Interviewer: A tryptophan on a helix, next to acidic loops, marks this site on the DUF2742 domain-containing protein from Nocardioides bruguierae.

The target is: MTNRTETERHSSLPAGGPGTPDEDDEVVVGPLRLRALRHAGPFWDGEGHLSDDVDVLRAWLGASRGLIEDALAWARAYQDLADDPGPAWRRRHWDQQQVLLRRLADEVSPGIEVEPALDEPPATPW

The starting nanobody is: QVQLVETGGGLVQAGGSLRLSCAASGNILGIFRMGWYRQAPGKQRELVAAIDFDGKTEYADSVQGRFTISRDNAKNAVYLQMNSLTPEDTAVYFCNAKRPGPYAGGADKDYWGQGTQVTVSS

This is the structural model for those sequences.
């Protein structure tokens, strides 16, 4: 085993390391949700907006690159709209969301809850 | 909590070589960038080499061509091969791990090892 003393290493550490140990175990809080928003990416949890970076999302969600890229593209399709796309488009987009939610529920790491996919859209217009 | 353990430091003659190793342990999920920094007595800590998750590297000008950083993602370990050492390389070398948080705009979390002494005699 190494023989380096704690005192020597302690006193030689650079600035920016002291203070209380923090909560290094950030995790997705509450259900993971998908949202189509004008100015934000689609991945959300109970604490807020998750990263849009594919590699960060893979690391924290445990979902495949392909699934994450499909969800980001789903969100971008909404963001790229110039005008109201009409009810047929909104229904297809909602259907795609439900497929993505089911795939997410299958792929995410144990302990991550995903909002449930629905069989029928809510009564309120989209 | 991430913990970093450096090994491989020591005393070496000028012109010699050393290989430093750093293993990350604890909750290693999401560690994206690892690196080596050094601090000589009375000087500011400076970057020596870094390697991103995808293998992209960065080196300080003073070590370019002499040092090589590498990463084993399966083991969450990083290595620094140091060749053609000079007395100016004498310093405490610290391993660093940077973990992005899950949230947009969130700060990265830095983890530091305790450091390992490298001494290059002339």
């Amino acid at each position: 085993m190494t023989n380096r003393t704690e005192t020597e290493r302690h006193s030689s550490l650079p600035a920016g390391g002291p203070g209380t140990p923090d909560e290094d175990d950030e995790v997705v809080v509450g259900p993971l949700r998908l949202r189509a928003l004008r100015h934000a990416g689609p991945f959300w949890d109970g604490e807020g907006h998750l990263s849009d970076d594919v590699d960060v999302l893979r690391a924290w969600l445990g979902a495949s690159r392909g699934l994450i890229e499909d969800a980001l593209a789903w969100a971008r399709a909404y963001q790229d709209l110039a005008d109201d796309p009409g009810p047929a488009w909104r229904r297809r987009h909602w259907d795609q969301q439900q497929v993505l939610l089911r795939r997410l529920a299958d792929e995410v790491s144990p302990g991550i809850e995903v909002e449930p996919a629905l069989d029928e859209p809510p009564a309120t217009p989209w | 909590q991430v913990q970093l353990v450096e090994t491989g430091g020591g005393l070496v003659q000028a012109g010699g070589s050393l290989r430093l190793s750093c293993a990350a342990s604890g909750n290693i999920l999401g560690i994206f960038r690892m690196g080596w920094y050094r601090q000589a007595p009375g000087k500011q800590r400076e970057l020596v080499a870094a390697i991103d998750f995808d293998g992209k590297t960065e080196y300080a000008d003073s070590v370019q061509g002499r040092f090589t950083i590498s990463r084993d993602n399966a083991k969450n370990a990083v290595y620094l091969q140091m060749n053609s050492l000079t007395p100016e390389d004498t310093a405490v070398y610290f391993c660093n791990a940077k973990r992005p948080g899950p949230y947009a705009g969130g700060a990265d979390k830095d983890y530091w090892g305790q450091g390992t002494q490298v001494t290059v005699s002339s």

How do they meet?

Designer: Mainly through the binder's CDR3, which lies against that tryptophan, W60, and reaches into the loops. Numbering is sequential along each chain, with no antibody scheme. All structures and effects here are computed, not measured.

Interviewer: What happens to binding with R to E at position 99 and P to D at position 100?

Designer: It is predicted to weaken. The binder's R99 rests on target W60, while P100 touches target V56 and makes a backbone hydrogen bond to W60. The variant has no reliable pose. Two new acids may be repelled by the acidic loops, though their effects can't be separated.

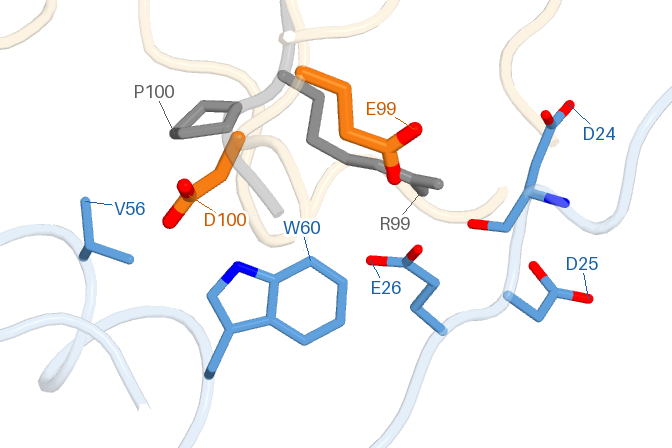
R to E at position 99 and P to D at position 100, overlaid on the earlier pose near target V56 and W60, with old side chains gray, new ones orange and target residues blue. Throughout, dashed lines are the polar contacts of just the one model drawn; the description keeps to bonds found in a majority of the models.

Interviewer: Compare G to S at position 30 plus P to Y at position 102 with the start. Which binds more tightly?

Designer: The start, by prediction. Binder G30 only grazes target A59, but P102 fits against target E26 and W60 and pairs backbones with S51. The variant can't be placed with confidence. Tyrosine may fit poorly there, or the serine may share the blame.

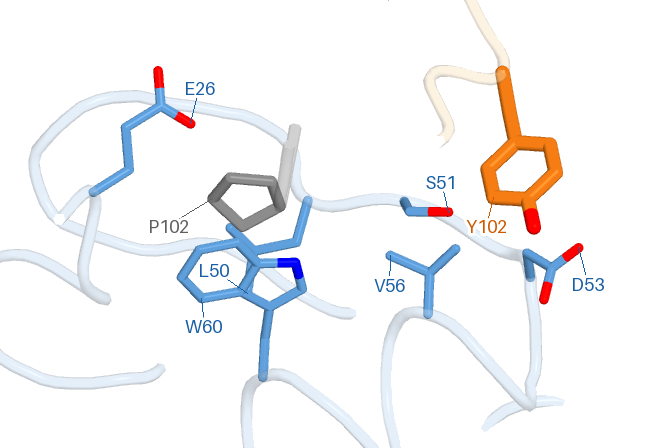
P to Y at position 102, overlaid on the earlier pose near target E26, S51 and W60.

Interviewer: Is Y to V at position 103 with A to P at position 104 likely to gain or lose affinity?

Designer: Likely to lose it. Binder Y103 hydrogen-bonds to target D45 and lies along E47, G48 and L50, while A104 pairs backbones with target H49. No dependable pose emerges. Valine lacks tyrosine's reach and hydroxyl, and proline has no backbone NH to donate, so either could hurt.

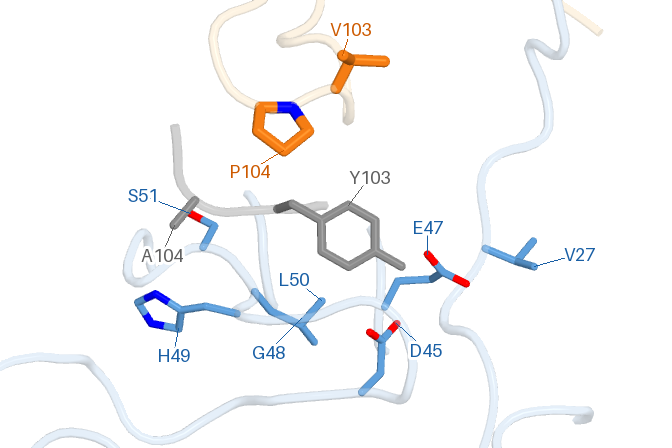
Y to V at position 103 and A to P at position 104, overlaid on the earlier pose near target D45 and H49.

Interviewer: What happens with N to Y at position 27 and L to F at position 29?

Designer: Predicted binding is roughly unchanged, so the start stays. These CDR1 residues originally brush target D25 and W60. In a shifted pose, the tyrosine meets target P14 and the phenylalanine finds no lasting partner. Contacts gained and lost elsewhere may cancel out.

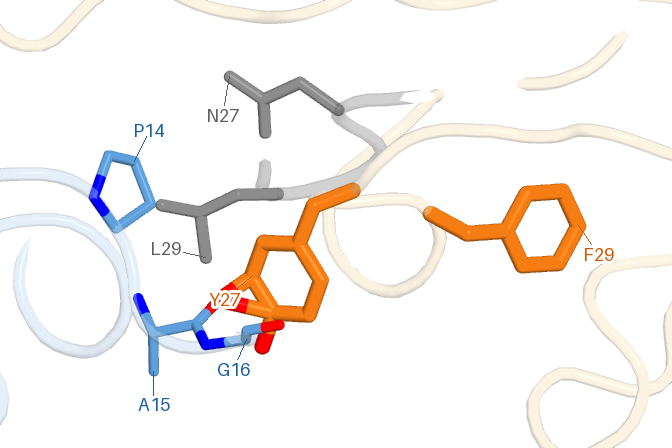
N to Y at position 27 and L to F at position 29 near target P14, with the old binder overlaid on the new pose.

Interviewer: Which binds more tightly, the start or K to D at position 109 with Y to H at position 111?

Designer: The start is expected to. Binder K109 forms salt bridges with target D22 and D24, whereas Y111 has no stable contact. The variant's placement is uncertain. Charge reversal is the plausible cause, but this step doesn't isolate it.

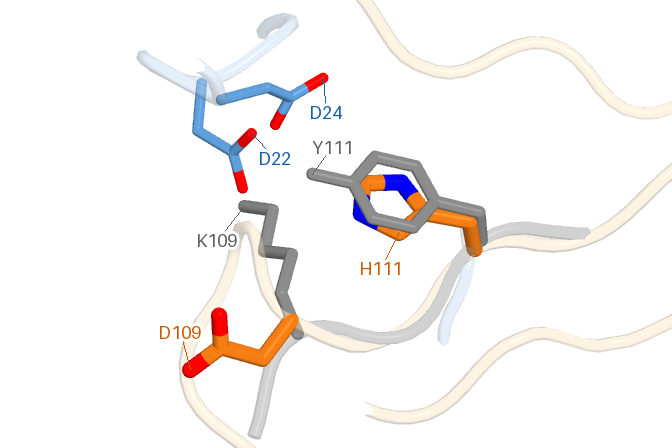
K to D at position 109 and Y to H at position 111, overlaid on the earlier pose near target D22 and D24.

Interviewer: Does P to H at position 102, alone, gain or lose affinity?

Designer: It likely loses affinity. Proline's fit against target E26 and W60 gives way to no settled pose. Perhaps a flat, polar ring suits that space poorly.

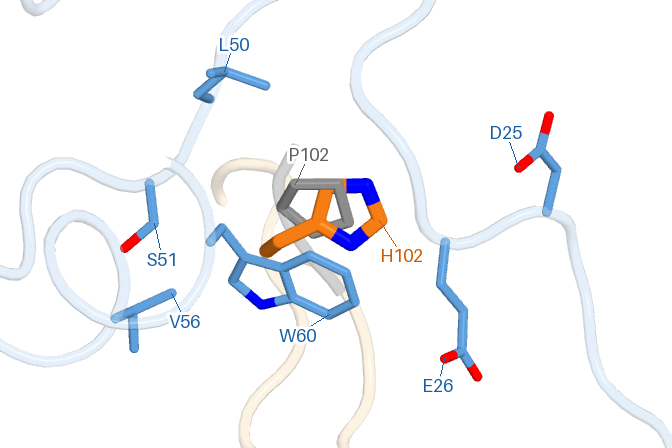
P to H at position 102 near target E26, S51 and W60.

Interviewer: What happens if we go with G to S at position 101?

Designer: Predicted binding improves, making this the best design so far. Glycine only skims target E26, V56 and W60, while serine hydrogen-bonds to E26, a natural partner for a hydroxyl. The pose shifts too: binder G30 and Y103 gain hydrogen bonds to the backbones of target A59 and V27, respectively, which may contribute.

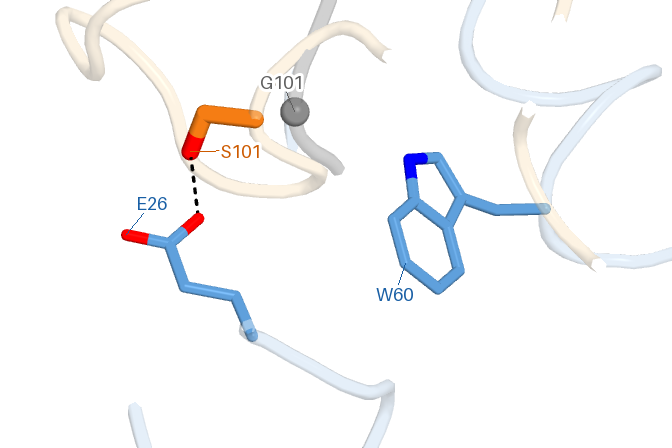
G to S at position 101 near target E26 and W60.

Interviewer: Compare that design with one adding P to Y at position 102 and A to L at position 104. Which is tighter?

Designer: The best design so far, by a large predicted margin. Its P102 and A104 pair backbones with target S51 and H49, and the variant finds no convincing pose. Larger side chains might obstruct that close approach.

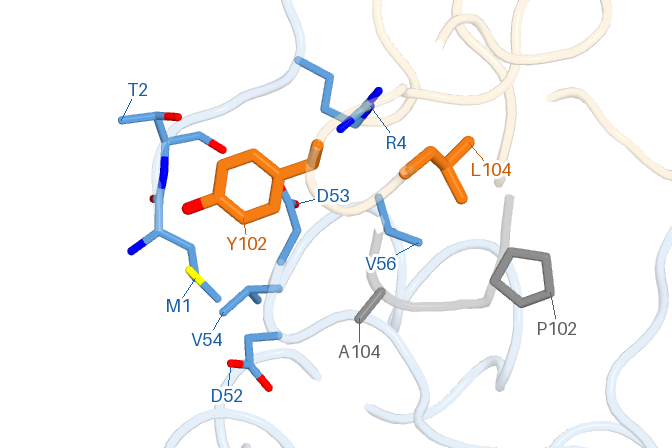
P to Y at position 102 and A to L at position 104, overlaid on the earlier pose near target D52, D53 and V56.

Interviewer: How do you assess F to V at position 32 with A to S at position 104?

Designer: Likely to gain affinity, and both edits carry forward. Binder F32 grazes target A59, and valine lightly touches D55 and V56 as well. Serine keeps alanine's backbone bond and packing with target H49. The pose moves, and binder Y111 leaves target D25. These contacts don't explain the gain.

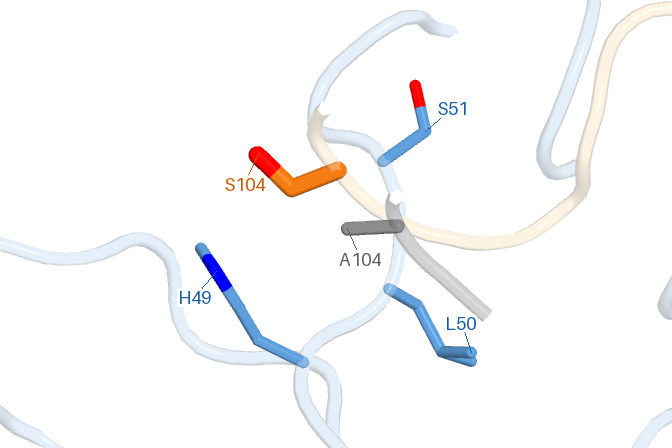
A to S at position 104 near target H49, L50 and S51.

Interviewer: What happens with S to E at position 104?

Designer: Little changes in predicted binding, so serine stays. Glutamate retains the backbone bond to target H49 but loses the packing. As the pose shifts, binder S101 and Y103 lose their bonds to target E26 and V27. Why that costs so little is unclear.

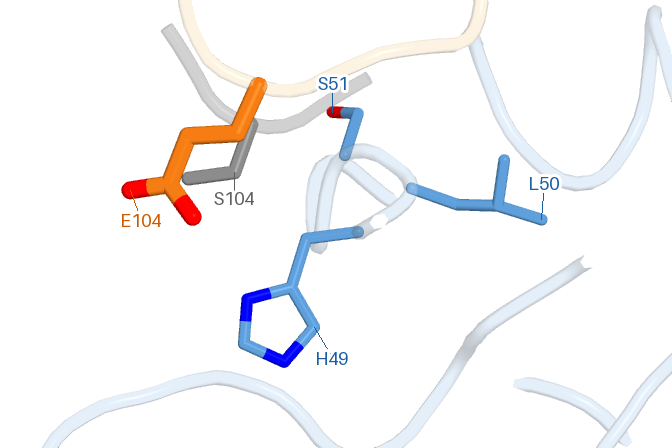
S to E at position 104 near target H49, L50 and S51.

Interviewer: Which is tighter, the best design so far or N to D at position 27 with D to Q at position 54?

Designer: The best design so far, as modelled. Binder D54, in CDR2, forms salt bridges with target R58 and R65 despite the nearby negative charge of target D55. Glutamine trades them for a hydrogen bond to D55, probably a poor exchange. However, the pose shifts, and the edit at lightly engaged binder position 27 may also matter.

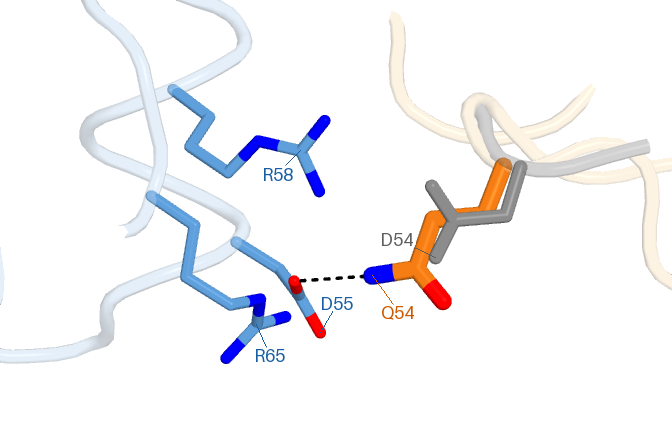
D to Q at position 54 near target D55, R58 and R65, with the old binder overlaid on the new pose.

Interviewer: Is F to H at position 53 likely to gain or lose affinity?

Designer: Likely neither, so phenylalanine stays. It lies against target R58 and A59, and histidine keeps only R58. A ring against that arginine may be enough.

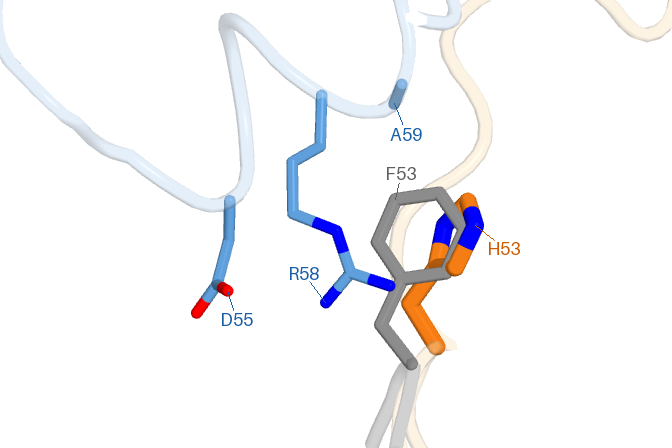
F to H at position 53 near target R58 and A59.

Interviewer: What does P to I at position 102 do to binding?

Designer: It is predicted to hold about level, and proline stays. Isoleucine preserves the contacts with target E26, W60 and S51, adding packing on L50 and a backbone hydrogen bond to E26. Proline's rigidity thus seems dispensable when another aliphatic side chain fills the space.

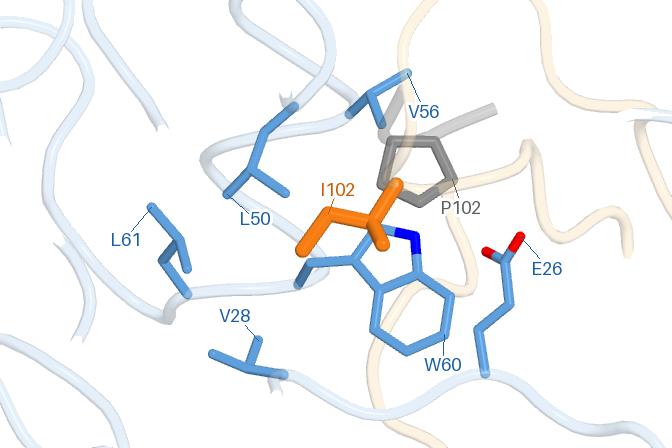
P to I at position 102 near target E26, L50 and W60.

Interviewer: Compare Y to L at position 103 plus S to A at position 104 with the best design so far.

Designer: The variant is predicted to bind far more weakly. In a shifted pose, leucine touches only target E47, losing tyrosine's hydrogen bonds to D45 and V27 and most of its packing. Alanine keeps the contacts with target H49, so losing tyrosine is the likelier cause.

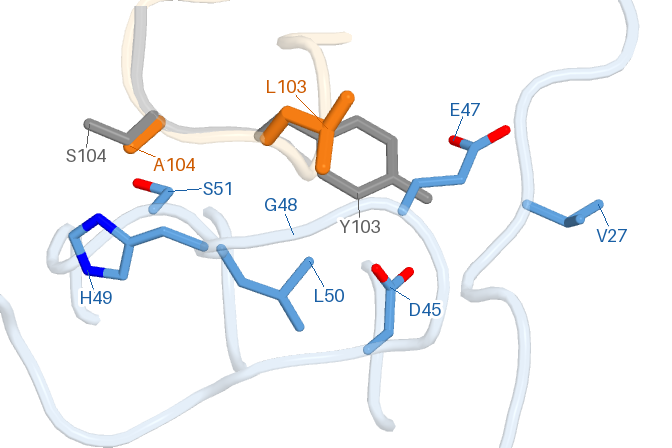
Y to L at position 103 and S to A at position 104 near target V27, D45, E47 and H49.

Interviewer: Would F to L at position 53 with R to D at position 99 gain or lose affinity?

Designer: It likely loses a great deal. Binder F53 and R99 normally lean on the target helix, at R58 and A59 and at W60, but the variant has no trustworthy pose. An acid at binder position 99 again accompanies a loss, suggesting repulsion, though again it comes with another edit.

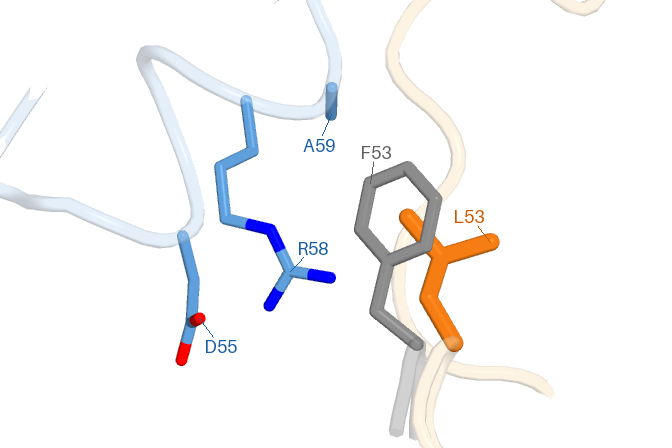
F to L at position 53, overlaid on the earlier pose near target R58 and A59.

Interviewer: What happens with L to R at position 29 and A to P at position 107?

Designer: Computed binding improves, and both edits are kept. Leucine rests on target W60 by this step. Arginine keeps that contact, reaches target I112 and hydrogen-bonds to the backbone of P110, as suits a long chain with a polar tip. Binder position 107 has no persistent contact either way, though proline might help by stiffening CDR3.

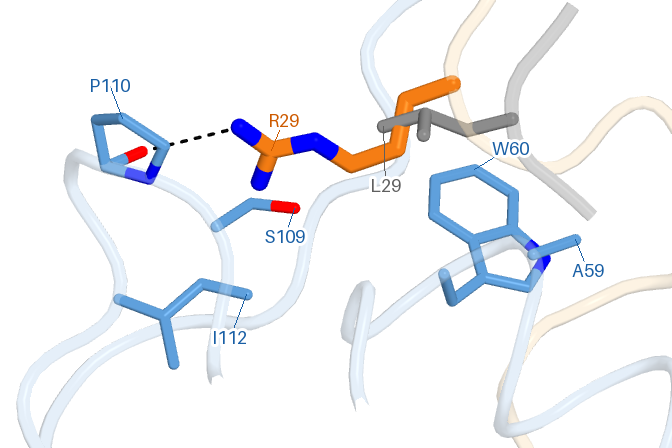
L to R at position 29 near target W60, P110 and I112.

Interviewer: Which binds more tightly, that design or one adding G to S at position 30 and Y to G at position 103?

Designer: The best design so far, by a wide predicted margin. Binder G30 pairs backbones with target A59, and Y103 bridges target V27 and D45. The variant can't be reliably placed. Removing the whole tyrosine side chain probably hurts, although serine could also disturb CDR1.

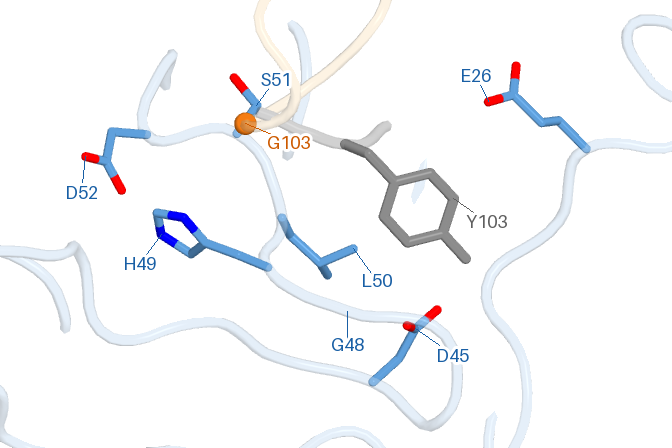
Y to G at position 103, overlaid on the earlier pose near target D45, G48 and L50.

Interviewer: Which design comes out best overall?

Designer: The one with L to R at position 29, F to V at position 32, G to S at position 101, A to S at position 104 and A to P at position 107. It is predicted to bind far better than the start, with a confidently modelled interface.

Its sequence is: QVQLVETGGGLVQAGGSLRLSCAASGNIRGIVRMGWYRQAPGKQRELVAAIDFDGKTEYADSVQGRFTISRDNAKNAVYLQMNSLTPEDTAVYFCNAKRPSPYSGGPDKDYWGQGTQVTVSS

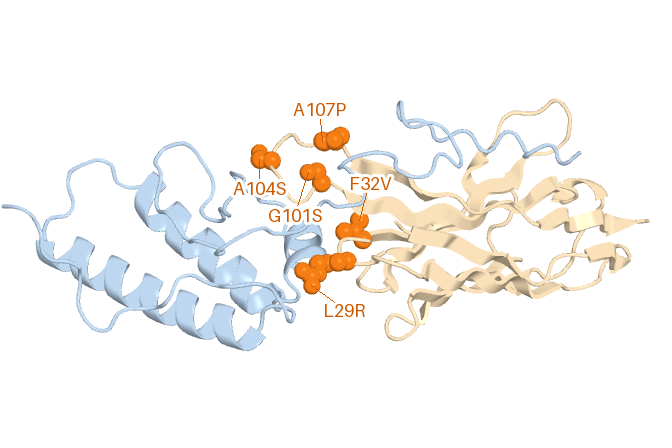
The final complex, with the target pale blue, the binder pale orange and side chains that differ from the start as orange spheres.

Interviewer: So what does this target want from a binder?

Designer: The predictions favor a CDR3 that pairs backbones with target H49 and S51. In the binder, that goes with serine at 101 to bond with target E26, proline or isoleucine at 102, tyrosine at 103 to bridge two loops, and serine at 104, where glutamate is also tolerated.

Around target W60, they favor binder R29, R99 and P100. Elsewhere on the helix, binder G30 meets target A59, a ring at 53 rests on target R58, and an acid at 54 pairs with target R58 and R65. Binder K109 complements target D24.

They disfavor histidine at binder position 102. On the less certain evidence of paired edits, they also argue against tyrosine there, acids at 99, 100 or 109, proline or leucine at 104, removing the charge at 54, and shrinking Y103.